# Shaping an antibody against a bacterial mRNA interferase

How does an antibody grip a surface crowded with arginines? This site on a bacterial mRNA interferase mixes them with aspartates, nonpolar side chains and exposed backbone, so a binder has both charge and shape to contend with.

Target sequence: MLNSGDVVTLDLGPPSGREAGRRRPAVVVTAERLLETSPSVVHVVPLTTTLRGFGSEVAIEPDGSNGLRRPSAAQCQHVRAVSIDRVDRIVGNVGSIVLAEIRETLGLILDIPS

Starting antibody Fv: VH: QVQLVQSGAEVKKPGESVKVSCKASGYNFTDLDIHWVRQAPGQGLEWMGWIFALNGRTQYNEKFKGRVTITADKSTSTAYMELSSLRSEDTAVYYCARDRNGLDYWGQGTTVTVSS VL: DIQMTQSPSSLSASVGDRVTITCKASQNIDEDLAWYQQKPGKAPKLLISSADVLESGVPSRFSGSGSGTDFTLTISSLQPEDFATYFCQQDWTFVFTFGQGTKVEIK

Backbone model:
């Protein structure tokens, strides 16, 4: 079962059936209550090691629990829904503090009242 | 302790099938992929495919697609690799390995010998 | 599929030598490169992940470097127990590929 804040790998699939899909790390941001229903679609924020300091990105340092190997940024501006079948490998979890930062940033991007 | 324990050596004839097991312990089996890698005598490592036990999704090396089937039993934390239509060139040691950030734990290997 | 080409195929070196093994990818794989050591009759052992991250319990004389297409494994001072075959492997895609291996022999 996936949990909110899990660090996973996305299978983005090849443009054609002959090429292997690129692996892309991401953070699961779907509400825990929704994940408990075993949904077919989940919401993820892609991770990048290209650190640009954008206000829409949350910096995440490797901490042994999150499974990250390098300093990364959660690109909240690129939040997306994916089929759960494209989610693979659960290498760690970002923890409640970082997850809250990601969700706060998403709220700002989506103009969600606080 | 993470452990991957494989089934024992097999001797097969051409045209038969072999099914190798890999029992995982010491971690949540459904969190991570199990890969199968083989090595013919005196040769390098050849990746065969993987399974993600949480949802049963697989990926295969095209070289073996049609002959290889990788499955998992979540209740016993065991992955399986079945190779059909065996040929003499399938003689190899077959390994299972866990993928977390690289193939960090490997089984002991299963020798499969295909001879007439 | 992404081809991984190692150089050299084999080498001989003395205890204490600095040994360098290279791995070249047929396309950009960023830092998604692992190095394995395999001794005769044993399963491979992960040494380095993500191009340069040393795995727990691996001696500090091993190091990795590189990004994109060109990667290097270095043994700063070769020891008798480092006699083995070394493999690189890319995990940039879900179809994994290994280099052909580099056999390190001690003179």
């Amino acid at each position: 079962m996936l949990n909110s804040g899990d660090v996973v790998t996305l299978d983005l699939g090849p443009p054609s059936g002959r090429e292997a899909g690129r692996r892309r790390p991401a953070v699961v941001v779907t509400a825990e209550r929704l994940l408990e229903t075993s949904p077919s679609v989940v919401h993820v924020v892609p991770l990048t090691t290209t650190l640009r300091g954008f206000g829409s990105e949350v910096a995440i340092e490797p901490d042994g629990s999150n499974g990250l190997r390098r300093p990364s940024a959660a690109q909240c501006q690129h939040v997306r829904a994916v089929s759960i079948d494209r989610v693979d490998r659960i290498v760690g979890n970002v923890g409640s503090i970082v997850l809250a930062e990601i969700r706060e940033t998403l709220g700002l991007i989506l103009d969600i009242p606080s | 302790q993470v452990q991957l324990v494989q089934s024992g050596a097999e001797v097969k004839k051409p045209g038969e099938s072999v099914k190798v097991s890999c029992k995982a312990s010491g971690y949540n089996f459904t969190d991570l992929d199990i890969h199968w890698v083989r090595q013919a005598p005196g040769q390098g490592l050849e990746w065969m495919g993987w399974i993600f036990a949480l949802n049963g999704r697989t990926q295969y090396n095209e070289k073996f697609k049609g002959r290889v089937t990788i499955t998992a039993d979540k209740s016993t934390s065991t992955a399986y690799m079945e190779l059909s239509s065996l040929r003499s060139e399938d003689t190899a040691v077959y390994y299972c390995a866990r993928d977390r950030n690289g193939l960090d734990y490997w089984g002991q290997g299963t020798t499969v010998t295909v001879s007439s | 599929d992404i081809q991984m080409t190692q150089s050299p195929s084999s080498l001989s070196a003395s205890v204490g030598d600095r040994v360098t093994i290279t791995c070249k990818a047929s396309q950009n794989i960023d830092e998604d490169l692992a190095w394995y050591q395999q001794k005769p009759g044993k399963a491979p052992k992960l040494l380095i992940s993500s191009a340069d991250v040393l795995e727990s319990g691996v001696p500090s004389r091993f190091s990795g470097s590189g990004s994109g297409t060109d990667f290097t494994l270095t043994i700063s001072s070769l020891q008798p127990e480092d006699f083995a075959t070394y493999f690189c492997q890319q995990d940039w895609t879900f179809v994994f590929t290994f280099g052909q291996g580099t056999k390190v022999e001690i003179k």

Every structure and binding outcome here is computed, and none is measured. Numbering runs sequentially along each chain. Antibody residues are marked heavy-chain or light-chain, and all others belong to the target. Each round is built on, and compared with, the best design so far.

## Round 1

Q: What happens with tyrosine in place of heavy-chain Phe52 (CDR-H2) and glutamine in place of heavy-chain Asp99 (CDR-H3)?

A: The variant is predicted to bind far more weakly. The phenylalanine lies against the target's Val87, Asp88 and Arg89, and the aspartate forms salt bridges with Arg23 and Arg89. No reliable complex emerges with the added hydroxyl and lost charge, and their effects cannot be separated here. The starting design stays.

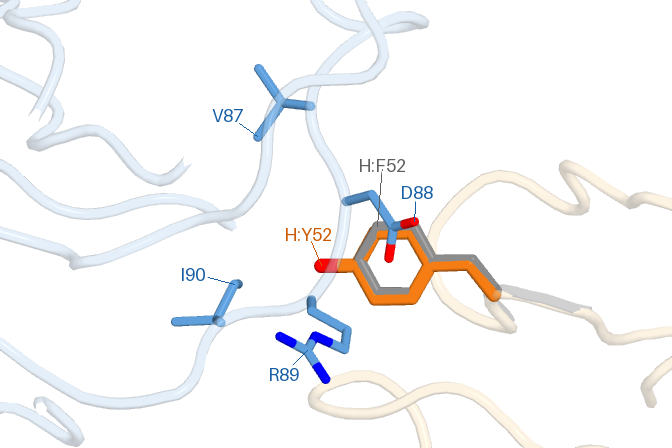
Tyrosine in place of heavy-chain Phe52, overlaid on the earlier pose by Val87, Asp88, Arg89 and Ile90, with old side chain gray, new orange and target residues blue. These views use one predicted model apiece and draw its polar contacts as dashes; the text goes by what most predictions agree on, which may be fewer bonds.

## Round 2

Q: What about glycine in place of heavy-chain Asp33 (CDR-H1), with histidine in place of heavy-chain Asp99?

A: This pair ranks far lower and is dropped. Heavy-chain Asp33 touches Arg89 but sits near the like-charged Asp88. Glycine removes that side chain, while histidine lacks the negative charge that pairs with Arg23 and Arg89. Either could explain why the model cannot place the antibody with confidence.

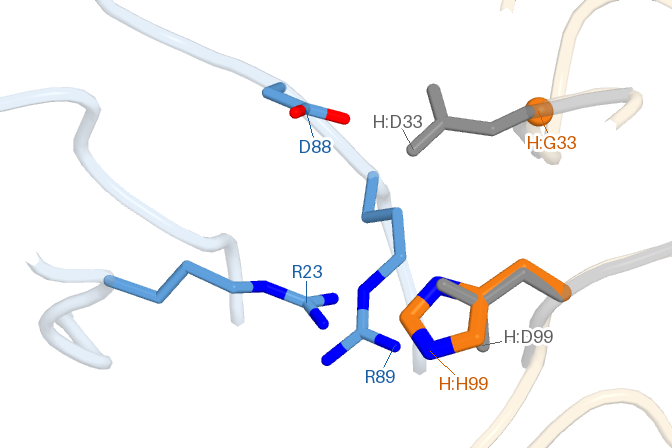
Heavy-chain Gly33 and His99, overlaid on the earlier pose near Arg23, Asp88 and Arg89.

## Round 3

Q: How does tyrosine in place of heavy-chain Phe52 fare alone?

A: It makes a much poorer predicted binder, with no dependable pose. The hydroxyl alone is therefore costly, perhaps because the surface from Val87 to Arg89 offers it neither room nor a partner. Round 1 thus says little about its glutamine.

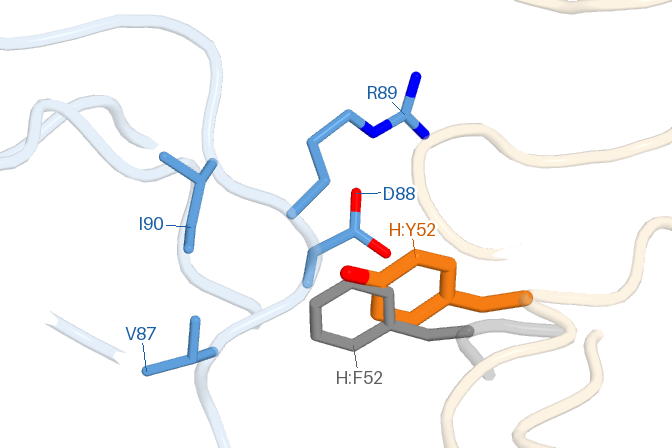
Tyrosine in place of heavy-chain Phe52, beside Val87, Asp88, Arg89 and Ile90.

## Round 4

Q: What does tyrosine in place of light-chain Glu55 (CDR-L2) do?

A: Predicted binding is severely impaired. The glutamate forms a salt bridge with the target's Arg69, which a neutral ring cannot reproduce, and the variant's placement is uncertain.

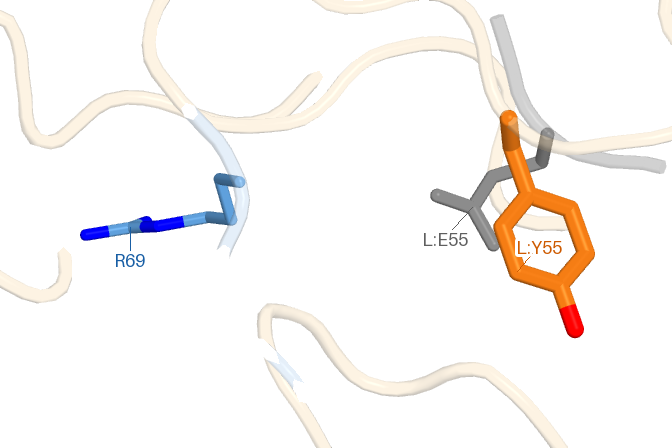
Tyrosine in place of light-chain Glu55, near Arg69.

## Round 5

Q: And glutamine in place of light-chain Glu55?

A: It ranks lower, though by less than tyrosine, and again gives no trustworthy complex. Glutamine keeps glutamate's shape without its charge, so both results suggest that Arg69 needs an acidic partner. The glutamate stays.

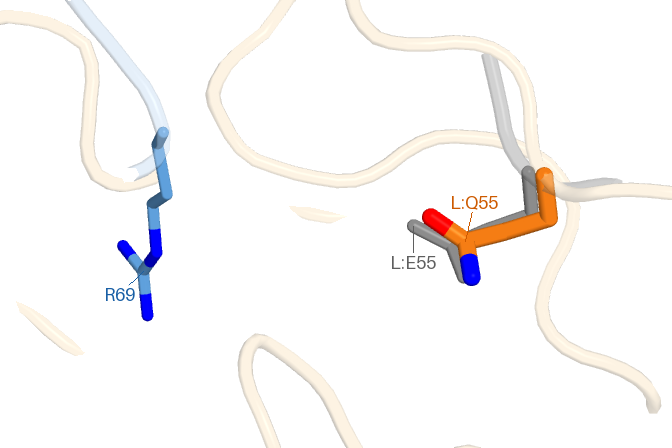
Glutamine in place of light-chain Glu55, near Arg69.

## Round 6

Q: What follows from glutamine in place of heavy-chain Leu54 (CDR-H2) and lysine in place of light-chain Phe96 (CDR-L3)?

A: By the model, the variant is far less likely to bind. The leucine only grazes Met1 and Ile90, while the phenylalanine rests against Arg23. Lysine could repel that arginine, but with paired changes and no convincing pose, the cause stays open.

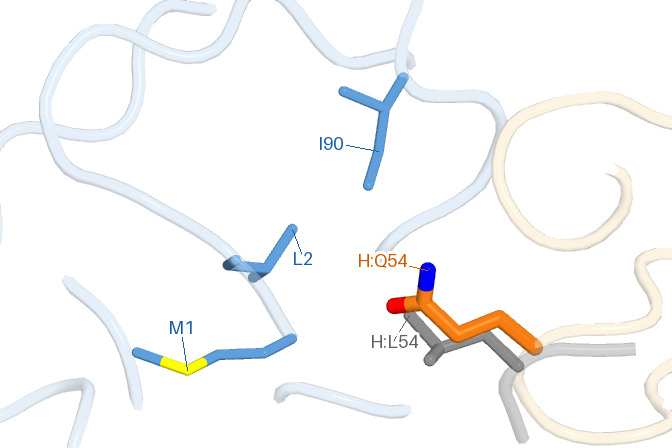
Glutamine in place of heavy-chain Leu54, near Met1, Leu2 and Ile90.

## Round 7

Q: How does the design respond to phenylalanine in place of heavy-chain Arg57 (CDR-H2)?

A: It is predicted to bind much more weakly. The arginine forms a salt bridge with the target's Asp11. Phenylalanine offers neither charge nor side-chain hydrogen bonds, which may be why no settled pose appears.

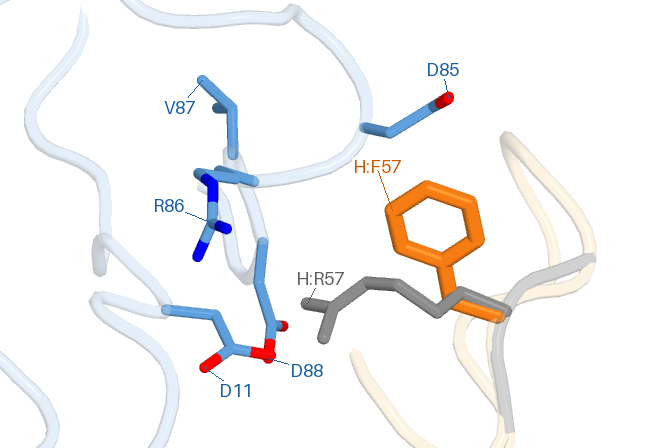
Phenylalanine in place of heavy-chain Arg57, overlaid on the earlier pose near Asp11 and Asp85 through Asp88.

## Round 8

Q: What comes of glutamate in place of heavy-chain Leu32 (CDR-H1)?

A: The design ranks far lower, and its pose is unreliable. The leucine merely brushes Ile90, too little contact to explain the result. A charge here might disturb the antibody's own loop.

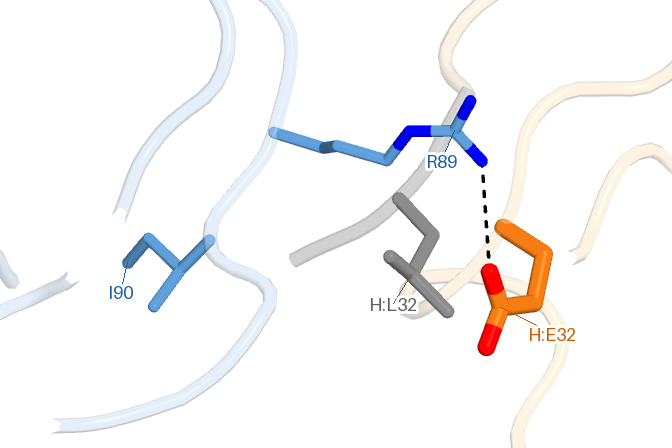
Glutamate in place of heavy-chain Leu32, near Arg89 and Ile90.

## Round 9

Q: What is the effect of isoleucine in place of light-chain Phe94 (CDR-L3)?

A: Predicted binding is about the same. Like phenylalanine, isoleucine touches Asp11, Gly21 and Arg23 and keeps a backbone hydrogen bond with Gly21. It no longer reaches Leu10, Arg22 or Asp88, and light-chain Asp91 loses its salt bridge to Arg23. A smaller nonpolar group seems sufficient, but phenylalanine is retained.

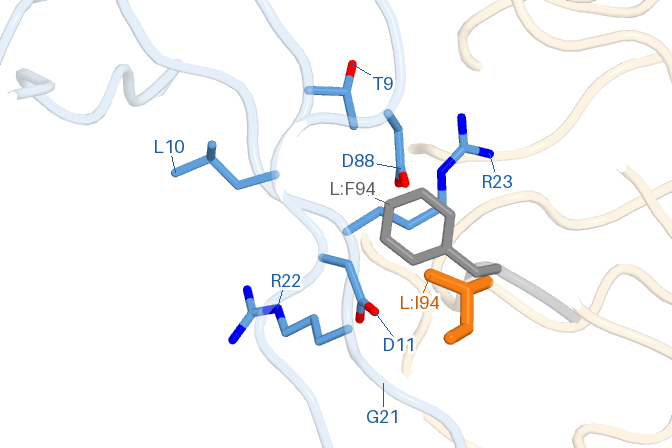
Isoleucine in place of light-chain Phe94, among Thr9 through Asp11, Gly21 through Arg23, and Asp88.

## Round 10

Q: What about glutamine in place of heavy-chain Asp99, with tyrosine in place of light-chain Trp92 (CDR-L3)?

A: This is a far poorer predicted binder, with no credible pose. Glutamine cannot form the salt bridges to Arg23 and Arg89. The tryptophan lies against Arg22 and shares a backbone hydrogen bond with Arg23. The lost charge is a plausible cause, but the smaller ring may contribute.

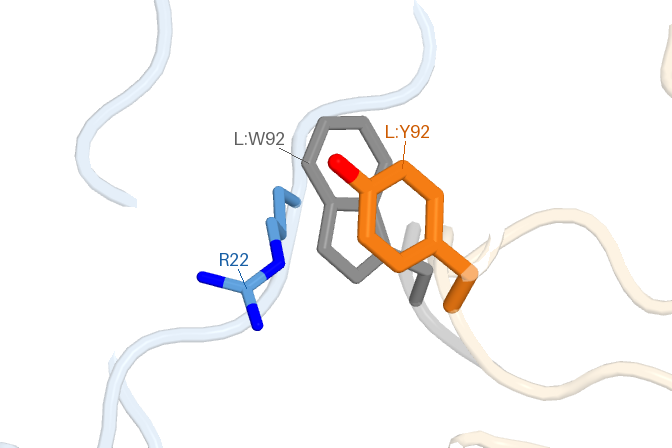
Tyrosine in place of light-chain Trp92, beside Arg22.

## Round 11

Q: How does tryptophan in place of light-chain Phe94 fare?

A: It is predicted to impair binding. Of phenylalanine's contacts, only those with Asp11 and Arg23 survive, and the backbone hydrogen bond with Gly21 disappears. Since isoleucine is tolerated, the larger ring probably fits too poorly to keep the backbones together.

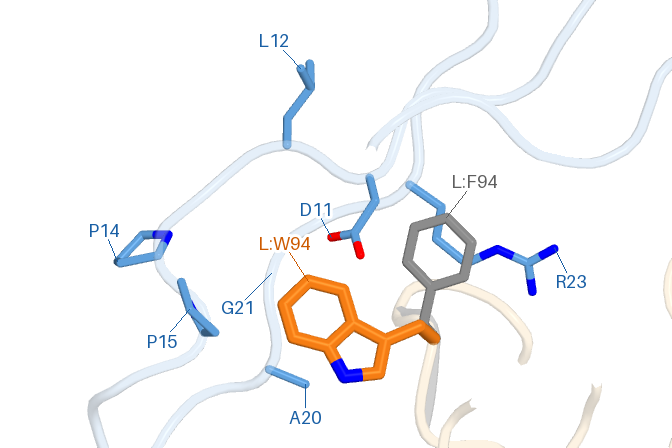
Tryptophan in place of light-chain Phe94, near Asp11, Leu12, Pro14, Pro15, Ala20, Gly21 and Arg23.

## Round 12

Q: What happens with tyrosine in place of heavy-chain Asp33?

A: Binding becomes far less likely, by the model. Tyrosine removes the like charge near Asp88, yet the complex cannot be modelled confidently. Its ring may be too bulky for the space beside Arg89. The starting design remains the best design so far.

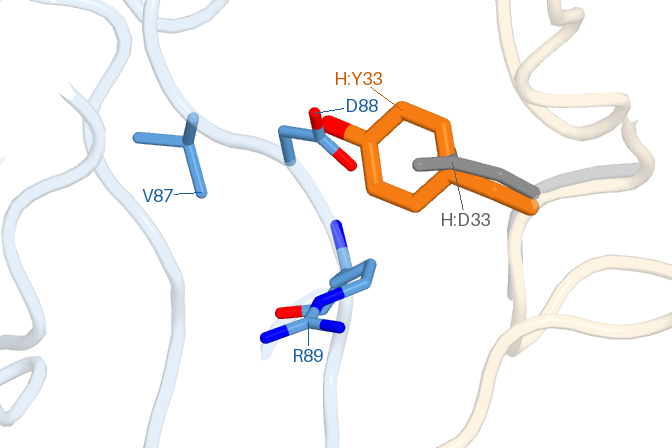
Tyrosine in place of heavy-chain Asp33, overlaid on the earlier pose by Val87, Asp88 and Arg89.

## Round 13

Q: What follows from arginine in place of heavy-chain Asp31 (CDR-H1) and aspartate in place of light-chain Trp92?

A: The variant is predicted to bind far more tightly, and both changes are carried forward. Heavy-chain Asp31 offers only a backbone hydrogen bond with Ile90. Arginine keeps it, lies along Ile90, forms a salt bridge with Asp6, and hydrogen-bonds to Asn3 and the Met1 backbone. Light-chain Asp92 trades ring contact with Arg22 for salt bridges to Arg22 and Arg24, keeping the backbone bond with Arg23.

Elsewhere, heavy-chain Asp33 shifts from touching Arg89 to pairing with Arg23, heavy-chain Trp50 and Phe52 gain contact with Asp88 and Ile90 respectively, and heavy-chain Arg57 loses its bridge to Asp11. Both changes complement local charge, so neither can claim the gain alone.

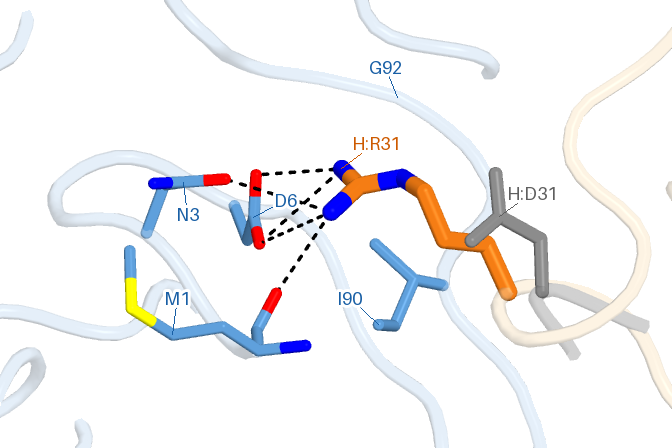
Arginine in place of heavy-chain Asp31, with Met1, Asn3, Asp6, Ile90 and Gly92.

## Round 14

Q: What does tyrosine in place of light-chain Glu31 (CDR-L1) do?

A: It is a better predicted binder and becomes the best design so far. Both side chains rest against Arg70 without a salt bridge, and a flat ring may suit that arginine better. The contacts do not settle this, as heavy-chain Arg57 loses a hydrogen bond to the Asp85 backbone and light-chain Asp91 loses its backbone bond to Arg23.

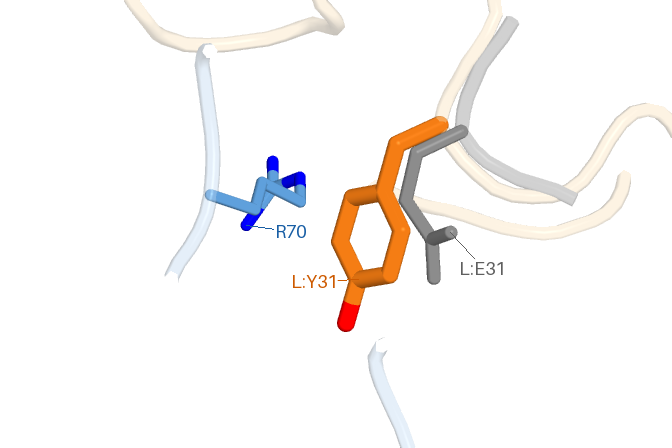
Tyrosine in place of light-chain Glu31, beside Arg70.

## Round 15

Q: What about tyrosine in place of heavy-chain Asn55 (CDR-H2)?

A: The ranking is essentially unchanged, so asparagine stays. Its hydrogen bonds to the backbone of Ile84 and Val87 give way to ring contacts with Leu2 and Ile84. Heavy-chain Arg57 regains its bond to Asp85, while heavy-chain Leu54 loses touch with Leu2. Gains and losses appear to cancel.

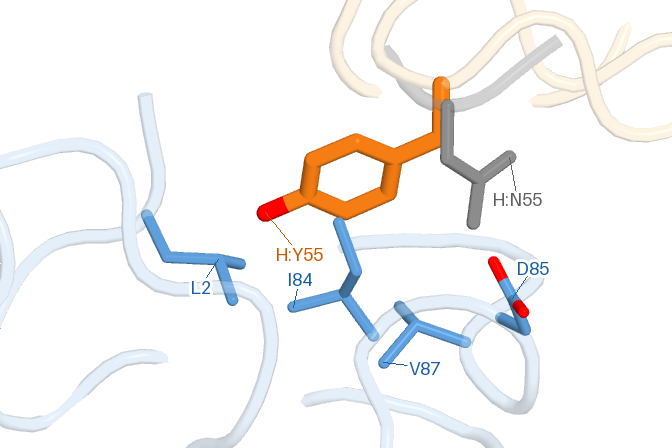
Tyrosine in place of heavy-chain Asn55, near Leu2, Ile84, Asp85 and Val87.

## Round 16

Q: How does proline in place of heavy-chain Asp33 fare?

A: It is predicted to improve binding and is kept. The aspartate pairs with Arg23 but still sits near Asp88. Proline gives up the salt bridge, removes the like charge and nestles against Asp88 and Arg89, while light-chain Asp91 recovers its backbone bond to Arg23. Given tyrosine's result in an earlier design, compact shape probably matters alongside neutrality.

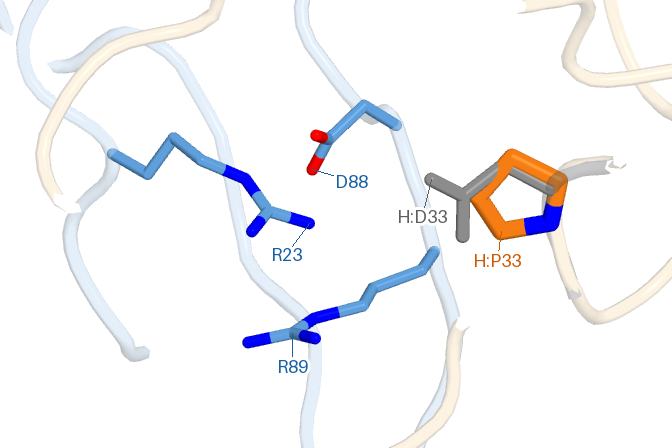
Proline in place of heavy-chain Asp33, with Arg23, Asp88 and Arg89.

## Round 17

Q: What is the effect of arginine in place of light-chain Asp30 (CDR-L1)?

A: Predicted binding holds about level, and the change is not adopted. Salt bridges with Arg22 and Arg24 become like-charge encounters, although the new arginine lies against Arg22 and light-chain Asn28 gains a backbone hydrogen bond to it. Light-chain Asp92 pairs with the same arginines, which may cushion the reversal.

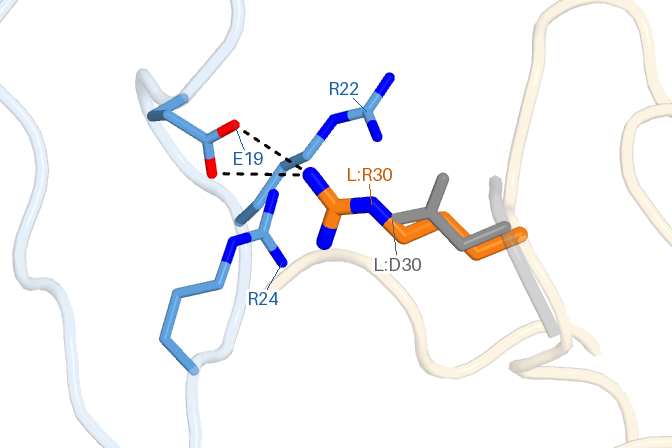
Arginine in place of light-chain Asp30, near Glu19, Arg22 and Arg24.

## Round 18

Q: What happens with glutamate in place of heavy-chain Arg31 and serine in place of heavy-chain Asp99?

A: The variant is predicted to bind more weakly and is set aside. Glutamate keeps the Ile90 contacts but loses Met1, Asn3 and Asp6. Serine forfeits the salt bridges to Arg23 and Arg89, scarcely reaching the latter. Heavy-chain Pro33 also loses contact with Asp88, and heavy-chain Arg100 its bond to Gly64, while light-chain Asn28 gains one to Arg22. Either change could account for the decline.

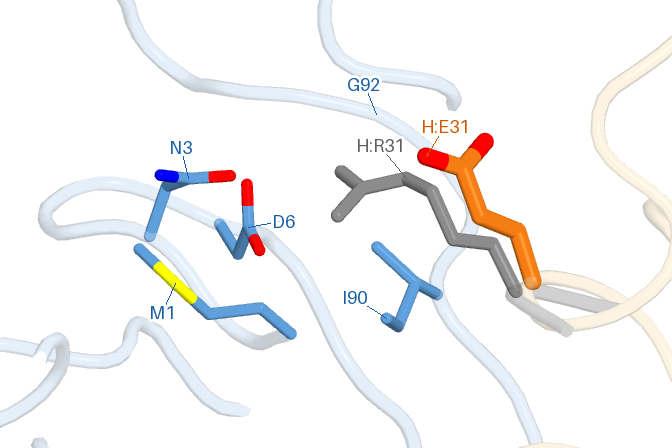
Glutamate in place of heavy-chain Arg31, with Met1, Asn3, Asp6, Ile90 and Gly92.

## What this target wants

The best design overall comes from round 16, carrying heavy-chain Arg31 and Pro33 with light-chain Tyr31 and Asp92. It ranks far higher than the start, and its interface is predicted with confidence.

Final Fv: VH: QVQLVQSGAEVKKPGESVKVSCKASGYNFTRLPIHWVRQAPGQGLEWMGWIFALNGRTQYNEKFKGRVTITADKSTSTAYMELSSLRSEDTAVYYCARDRNGLDYWGQGTTVTVSS VL: DIQMTQSPSSLSASVGDRVTITCKASQNIDYDLAWYQQKPGKAPKLLISSADVLESGVPSRFSGSGSGTDFTLTISSLQPEDFATYFCQQDDTFVFTFGQGTKVEIK

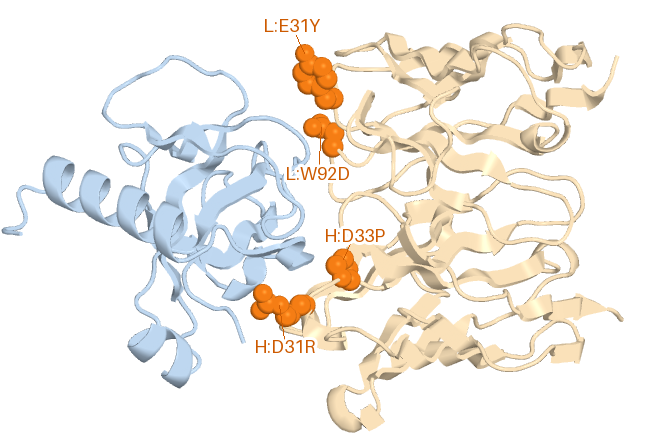
The final complex, with the target pale blue, the antibody pale orange and side chains that differ from the start as orange spheres.

The predictions favor charges matched to their neighbors: light-chain Glu55 at Arg69, light-chain Asp92 at Arg22 and Arg24, heavy-chain Asp99 at Arg23 and Arg89, and heavy-chain Arg31 at Asp6. Of these, only light-chain Glu55 is tested alone.

They also favor closely fitted, uncharged side chains: heavy-chain Pro33 and Phe52 against Asp88 and Arg89, light-chain Tyr31 against Arg70, and phenylalanine or isoleucine at light-chain 94, preserving the backbone bond to Gly21. Light-chain 30 and heavy-chain 55 appear more forgiving.

The model disfavors tyrosine at heavy-chain 33 or 52, tryptophan at light-chain 94, glutamate at heavy-chain 32, phenylalanine at heavy-chain 57, and loss of the acid at light-chain 55. Every variant lacking heavy-chain Asp99 also ranks lower, so the predictions favor keeping it.